Ranking minibinder variants against an archaeal HNH endonuclease

The target is an HNH endonuclease from Archaea, or possibly one domain of it: MVPVNDGRSPAPIDRSVLERLRSQFLGSRMFQSAEIVTAGKLHLRVDLSDEYYPNEVSARLEIRWYRNDEFNVHYQEERQDSAWKCRWDRHPNVHNSRDHFHLPPTSSRSDAQNEQWPVDHRDVSRLVLNRIEERIEVLWEQQ

The starting design is a minibinder of 75 residues: SLPKEVREELAKELVKAIPTTEKAEAEAAKVVAILKAAGDGEEVQKALKTAKFIRQNHVAAIFLMNRKLKMAQAQ

Predicted structure:
């Protein structure tokens, strides 16, 4: 069996962190929904409201957080002919530091940068949201 | 980054502009609701598409102004 959980930590998923993040996201009109997905690998899926984007898009976050404070945060915009993706990670990586960022638009392994993320999930979610807001601002400026 | 005096003046103007734009968004939302209730006629649907576009531009303007205000105050 081939492991499918890229960047998976040996620690289990911290559901309580996912529940706290869910509550935080549901407190903002920017997010259409936030649900903890129990099928397959436990994670939080957050759908962003498309009304904040200038063109038709399906934008979402997918978040895994582990009890040892490793994490993955995937951000994705899907358009009819293309996708725009980036990812914030904390996990061992042979090419980058433990904290790293996979660059848009592909979020590929070869487009990673070494980083230092805060330990606390609340601080990580804040910087993720700021990056998404910057992305939305850029999209409007390009109109 | 902008000079402090410019950031302070920008913040003052944005604080004034945001509520005005929020009011415009609310009025545009009422127009959208009226057109949604008017049915599926071709002319109604054309008007609805335009009204939704206008409303969305107010939503975007509010978002962008709030972001600029946050940036001006953080400097």

The site brings together two stretches of the target. One runs from Asp50 to Pro54, with Arg29 and Met30 on a nearby loop. The other is a helical face from Asn130 to Trp140, where the acidic Glu133, Glu134 and Glu137 lie beside the hydrophobic Ile136 and Trp140.

The starting binder meets this surface with its second helix. Its Arg55, Gln56 and Val59 face the first stretch, Phe63 spans the two, and Ala60, Leu64, Arg67, Lys68 and Lys70 lie along the helical face. All structures here are computed models, and the binding outcomes are predicted from them rather than measured. Each round makes one or two mutations in the baseline, the best design so far, and compares the result with it.

Round 1. Mutating Ala60 to Val in the binder's second helix gives a better predicted binder. Both side chains rest against the target's Trp140, while the binder's neighboring Val59 loses its contact with target Glu51. Valine gains no new partner, but its branched side chain probably covers the indole ring more fully than a methyl group can. Val60 joins the baseline.

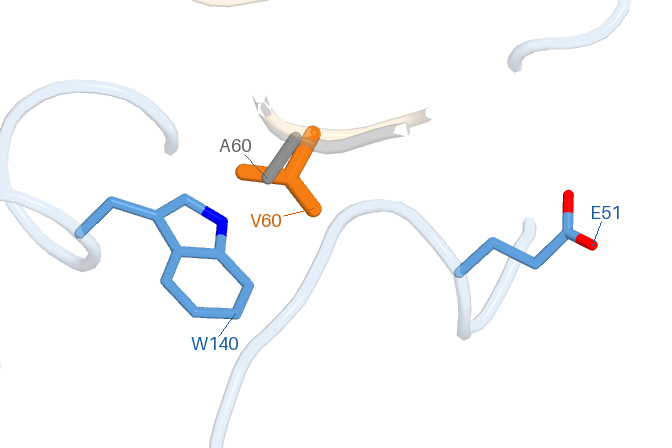
Ala60 to Val near target Glu51 and Trp140, with the old side chain in gray, the new one in orange and the target's residues in blue. Only one of the repeated predictions is pictured each time, with dashes for its possible hydrogen bonds; some don't hold up in repeat predictions, and the text doesn't count them.

Round 2. The binder takes Phe53 to Asn and Gln56 to Arg together, and the result is a better predicted binder. Position 53 makes no lasting contact with the target in either form. Arg56 keeps glutamine's hydrogen bonds to the backbone of target Glu51 and Tyr53, still lies against Glu51, and now reaches Trp140. The binder's Arg67 also settles against target Glu137. Arginine's length and positive charge plausibly suit these acidic and aromatic surroundings, though neither mutation is tested alone. Both are carried forward.

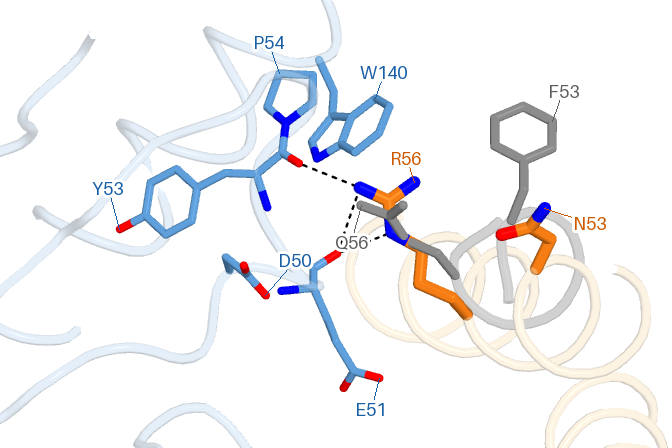
The binder's Gln56 to Arg and Phe53 to Asn, with target Asp50, Glu51, Tyr53, Pro54 and Trp140.

Round 3. With Arg56 to Glu and Leu64 to Phe, the design is a far poorer predicted binder. Glu56 holds none of arginine's contacts: a carboxylate cannot donate hydrogen bonds to backbone carbonyls, and the target's Glu51 may repel it. Phe64 touches target Glu137 and Trp140 just as leucine does. The contacts cast suspicion on position 56, but the pair cannot be separated, and neither is kept.

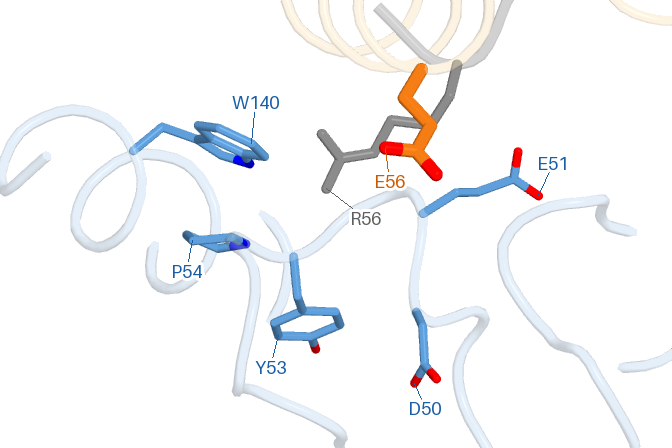
Arg56 to Glu, with target Asp50, Glu51, Tyr53, Pro54 and Trp140.

Round 4. Pairing Arg55 to Glu with Arg67 to Leu makes a much poorer predicted binder. At binder position 55 attraction and repulsion trade places, as arginine pairs with target Glu51 while sitting near target Arg29, and glutamate does the reverse. Leu67 still touches target Glu133 and Glu137, but loses the salt bridges to them, the hydrogen bond to Asn130 and the contact with Glu134. Removing a positive charge from this acidic patch is a likely cost, although either mutation could contribute. The baseline stands.

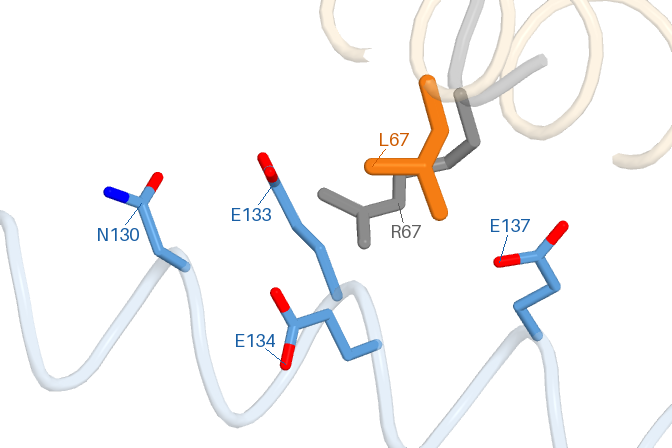
Arg67 to Leu, with target Asn130, Glu133, Glu134 and Glu137.

Round 5. Val60 to Tyr yields a far poorer predicted binder. The ring reaches target Ile136 as well as Trp140, but its neighbors rearrange. Although some form new contacts, the binder's Arg56 lets go of target Glu51 and its Leu64 comes off Trp140. Tyrosine seems too bulky to fit without disturbing them, so valine stays.

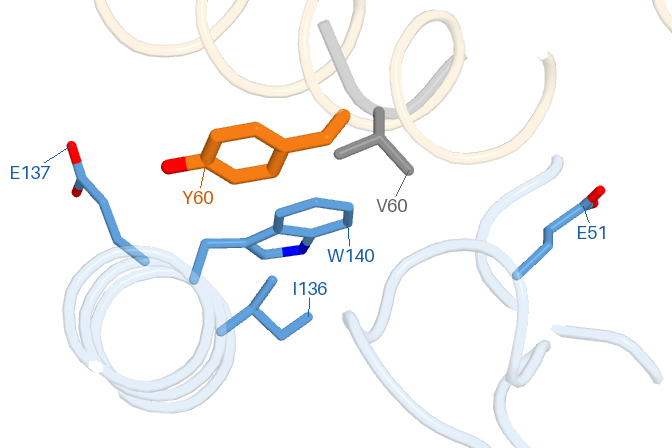
Val60 to Tyr, with target Glu51, Ile136, Glu137 and Trp140.

Round 6. Glu25 to Asn in the binder's first helix comes with Phe63 to Tyr in its second, and this variant is a much poorer predicted binder. Asn25 loses glutamate's salt bridge to target Arg29. Tyr63 hydrogen bonds to target Glu133 and touches Met30, but leaves Ile136. The binder shifts, picking up contacts with the target's Asn55 and Glu56, while its own Arg56 loses the hydrogen bond to Glu51 and its Leu64 parts from Trp140. The missing charge, a hydroxyl in a largely hydrophobic spot, or both may be responsible. Neither mutation is retained.

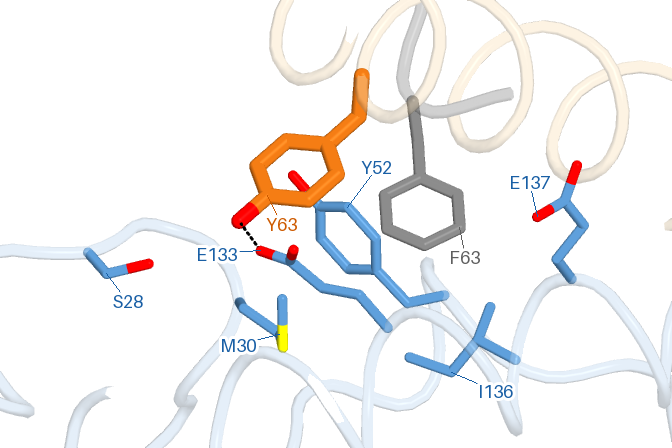
Phe63 to Tyr, with target residues including Met30, Tyr52, Glu133 and Ile136.

Round 7. Changing Arg56 to Lys produces a poorer predicted binder. Lysine keeps the charge, the packing against target Glu51 and Trp140, and the hydrogen bond to the Tyr53 backbone, and it adds a bond to target Asn55. However, the bond to the Glu51 backbone disappears, as does the packing of binder Arg67 against target Glu137. This suggests that arginine's broad, forked hydrogen-bonding group matters beyond its charge. Arg56 remains.

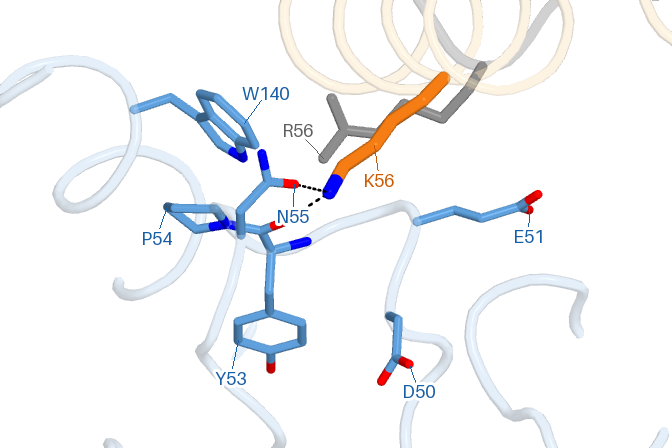
Arg56 to Lys, with target residues including Glu51, Tyr53, Asn55 and Trp140.

Round 8. Leu64 to Arg leaves the design a far poorer predicted binder. Arg64 still lies against target Glu137 and Trp140 and forms a salt bridge with Glu137. Meanwhile the binder's Arg67 loses its own salt bridge and packing there, and its Arg56 loses Trp140. The new arginine appears to compete for a partner that is already engaged, and the baseline keeps leucine.

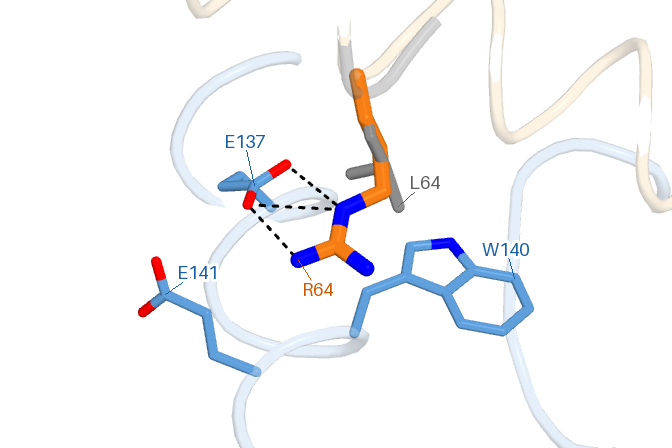
Leu64 to Arg, with target Glu137, Trp140 and Glu141.

Round 9. Near the end of the binder's second helix, Met71 to His makes a better predicted binder. Methionine only grazes target Glu137, whereas histidine sits against it and forms a hydrogen bond. A polar ring that can donate to a carboxylate is a plausible match here, and no established contact is displaced. His71 enters the baseline.

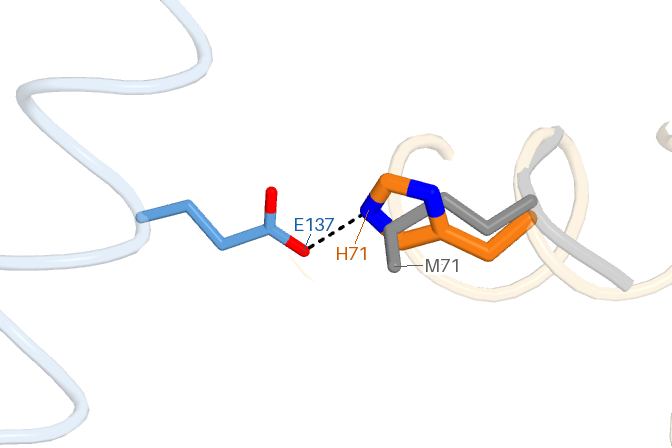
Met71 to His, with target Glu137.

Round 10. The variant carrying Val60 to Arg is a much poorer predicted binder. Arg60 maintains contact with target Trp140, but the binder's Arg56 loses that ring and its Leu64 loses target Glu137. As with tyrosine, a large side chain at this position probably crowds its neighbors. The mutation is dropped.

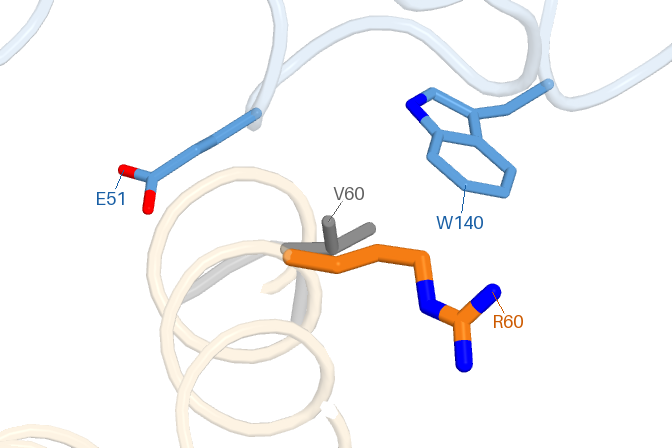
Val60 to Arg, with target Glu51 and Trp140.

Round 11. Arg56 to Asn and Arg67 to Tyr together give a far poorer predicted binder. The modeled binder has no reliable placement on the target, so new contacts cannot be described. In the baseline, Arg56 bonds to the backbone of target Glu51 and Tyr53, and Arg67 pairs with target Glu133 and Glu137. Replacing both may loosen the hold on each stretch of the site at once. Both arginines stay.

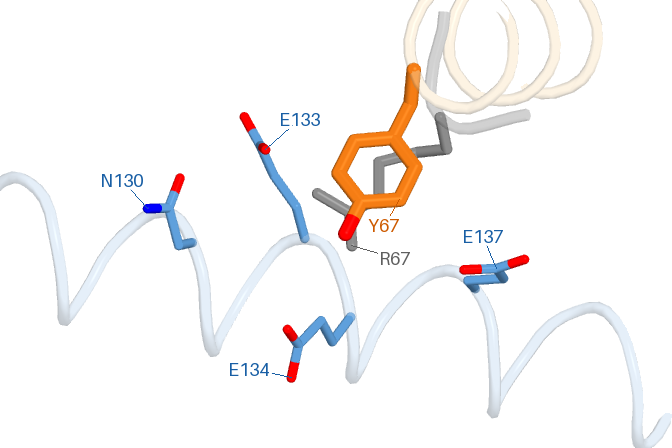
Arg67 to Tyr, with target Asn130, Glu133, Glu134 and Glu137.

Round 12. Mutating His71 to Glu results in a poorer predicted binder. The hydrogen bond and packing with target Glu137 give way to a close approach of negative charges, and binder Lys70 loses its hydrogen bond to target Asn130. The binder's Lys68 gains salt bridges with target Glu137 and Glu141, apparently too little to compensate. Histidine is retained.

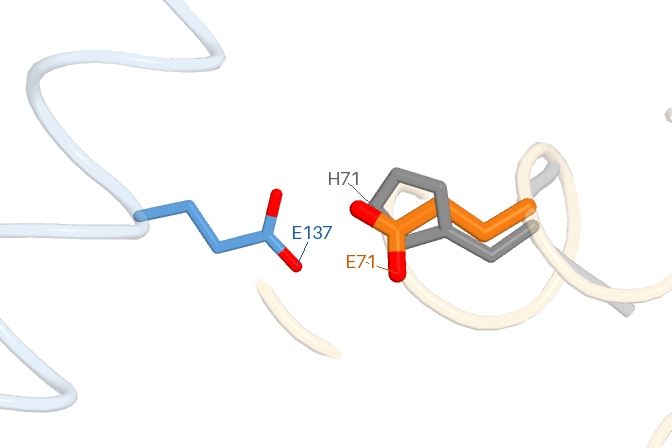
His71 to Glu, with target Glu137.

Round 13. When Val60 to Trp is combined with His71 to Arg, the design is a much poorer predicted binder. Its position on the target is too uncertain to show what replaces valine's contact with target Trp140 or histidine's with Glu137. Crowding by tryptophan would agree with rounds 5 and 10, but the share due to Arg71 is unknown. The baseline is unchanged.

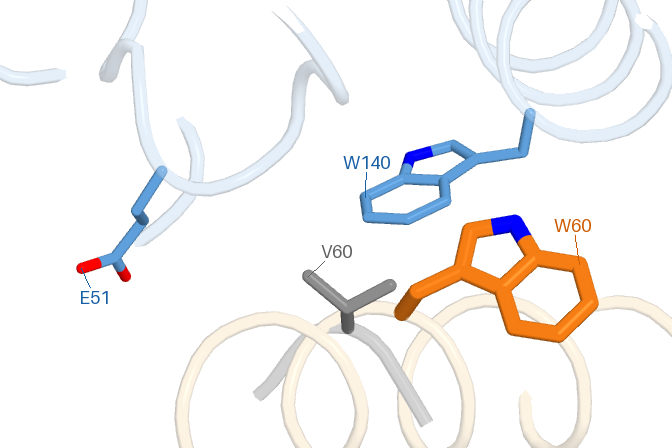
Val60 to Trp, with target Glu51 and Trp140.

Round 14. Arg67 to Lys makes a far poorer predicted binder. Lysine still touches target Glu133 and Glu137, but it forms a salt bridge only with Glu133 and has no hydrogen bond to Asn130. The binder's Lys70 loses its bond to Asn130 as well. Arginine can probably span these partners in a way that a single amino group cannot, and it stays in place.

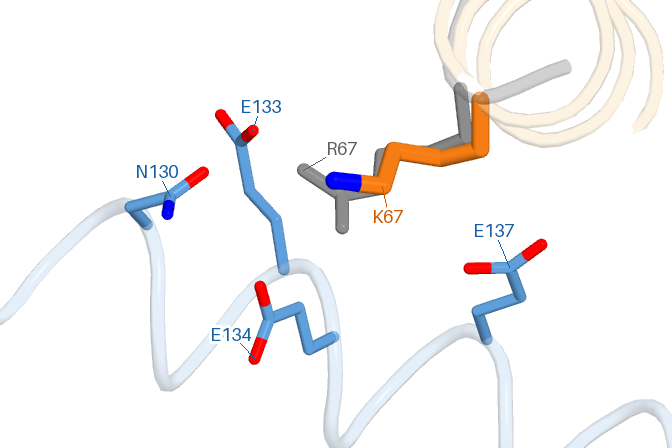
Arg67 to Lys, with target Asn130, Glu133, Glu134 and Glu137.

Round 15. With Val60 to Gly, the outcome is a much poorer predicted binder. Glycine scarcely reaches target Trp140. Among other rearrangements, binder Glu25 loses its salt bridge to target Arg29, and binder Arg56 its hydrogen bond to the target's Glu51 backbone. Removing the side chain likely leaves a gap and may also make the helix less stable. Val60 is kept.

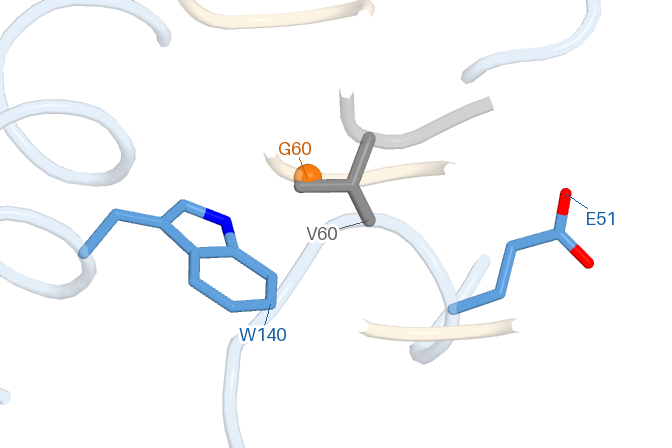
Val60 to Gly, with target Glu51 and Trp140.

Round 16. Combining Val60 to Gly with His71 to Lys yields a far poorer predicted binder. Lys71 replaces histidine's hydrogen bond and packing at target Glu137 with a salt bridge. Gly60 again hardly meets target Trp140, while the binder's Glu25 and Arg56 lose target Arg29 and Glu51, respectively. Glycine alone is very costly in round 15, so this shows only that lysine does not rescue it. Neither mutation is adopted.

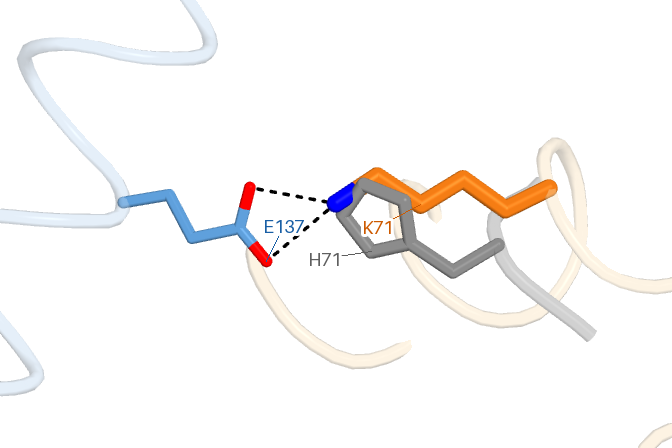
His71 to Lys, with target Glu137.

The best design of the series is the baseline set in round 9, which carries Phe53 to Asn, Gln56 to Arg, Ala60 to Val and Met71 to His. It is a far better predicted binder than the starting design, and its interface is modeled with confidence.

Its sequence is: SLPKEVREELAKELVKAIPTTEKAEAEAAKVVAILKAAGDGEEVQKALKTAKNIRRNHVVAIFLMNRKLKHAQAQ

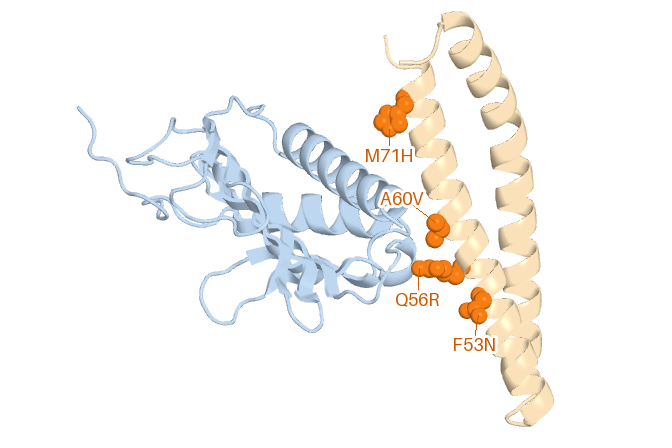
The whole final complex, with the target in pale blue, the binder in pale orange and the side chains that differ from the start as orange spheres.

Against this target, the predictions favor a helix with a hydrophobic center flanked by arginines. At binder position 60 they favor a compact nonpolar side chain against target Trp140, with valine ahead of alanine and far ahead of glycine, tyrosine and arginine. The binder's Val59, Phe63 and Leu64 complete the center over target Tyr52, Ile136 and Trp140, though only Leu64 among them is tested alone. On one side, Arg56 bonds to the backbone of target Glu51 and Tyr53. On the other, Arg67 engages target Asn130, Glu133 and Glu137. Lysine falls short in both places, especially at 67.

At the edges, the predictions favor histidine at binder position 71 as a hydrogen-bond partner for target Glu137. The best model also pairs binder Glu25 with target Arg29, Arg55 with target Glu51 and Lys70 with target Asn130, although their separate contributions are unknown. The predictions argue against bulk or a gap at position 60, an arginine at 64 and a negative charge at 71, and more generally against adding a contact at the expense of those that Arg56 and Arg67 already make.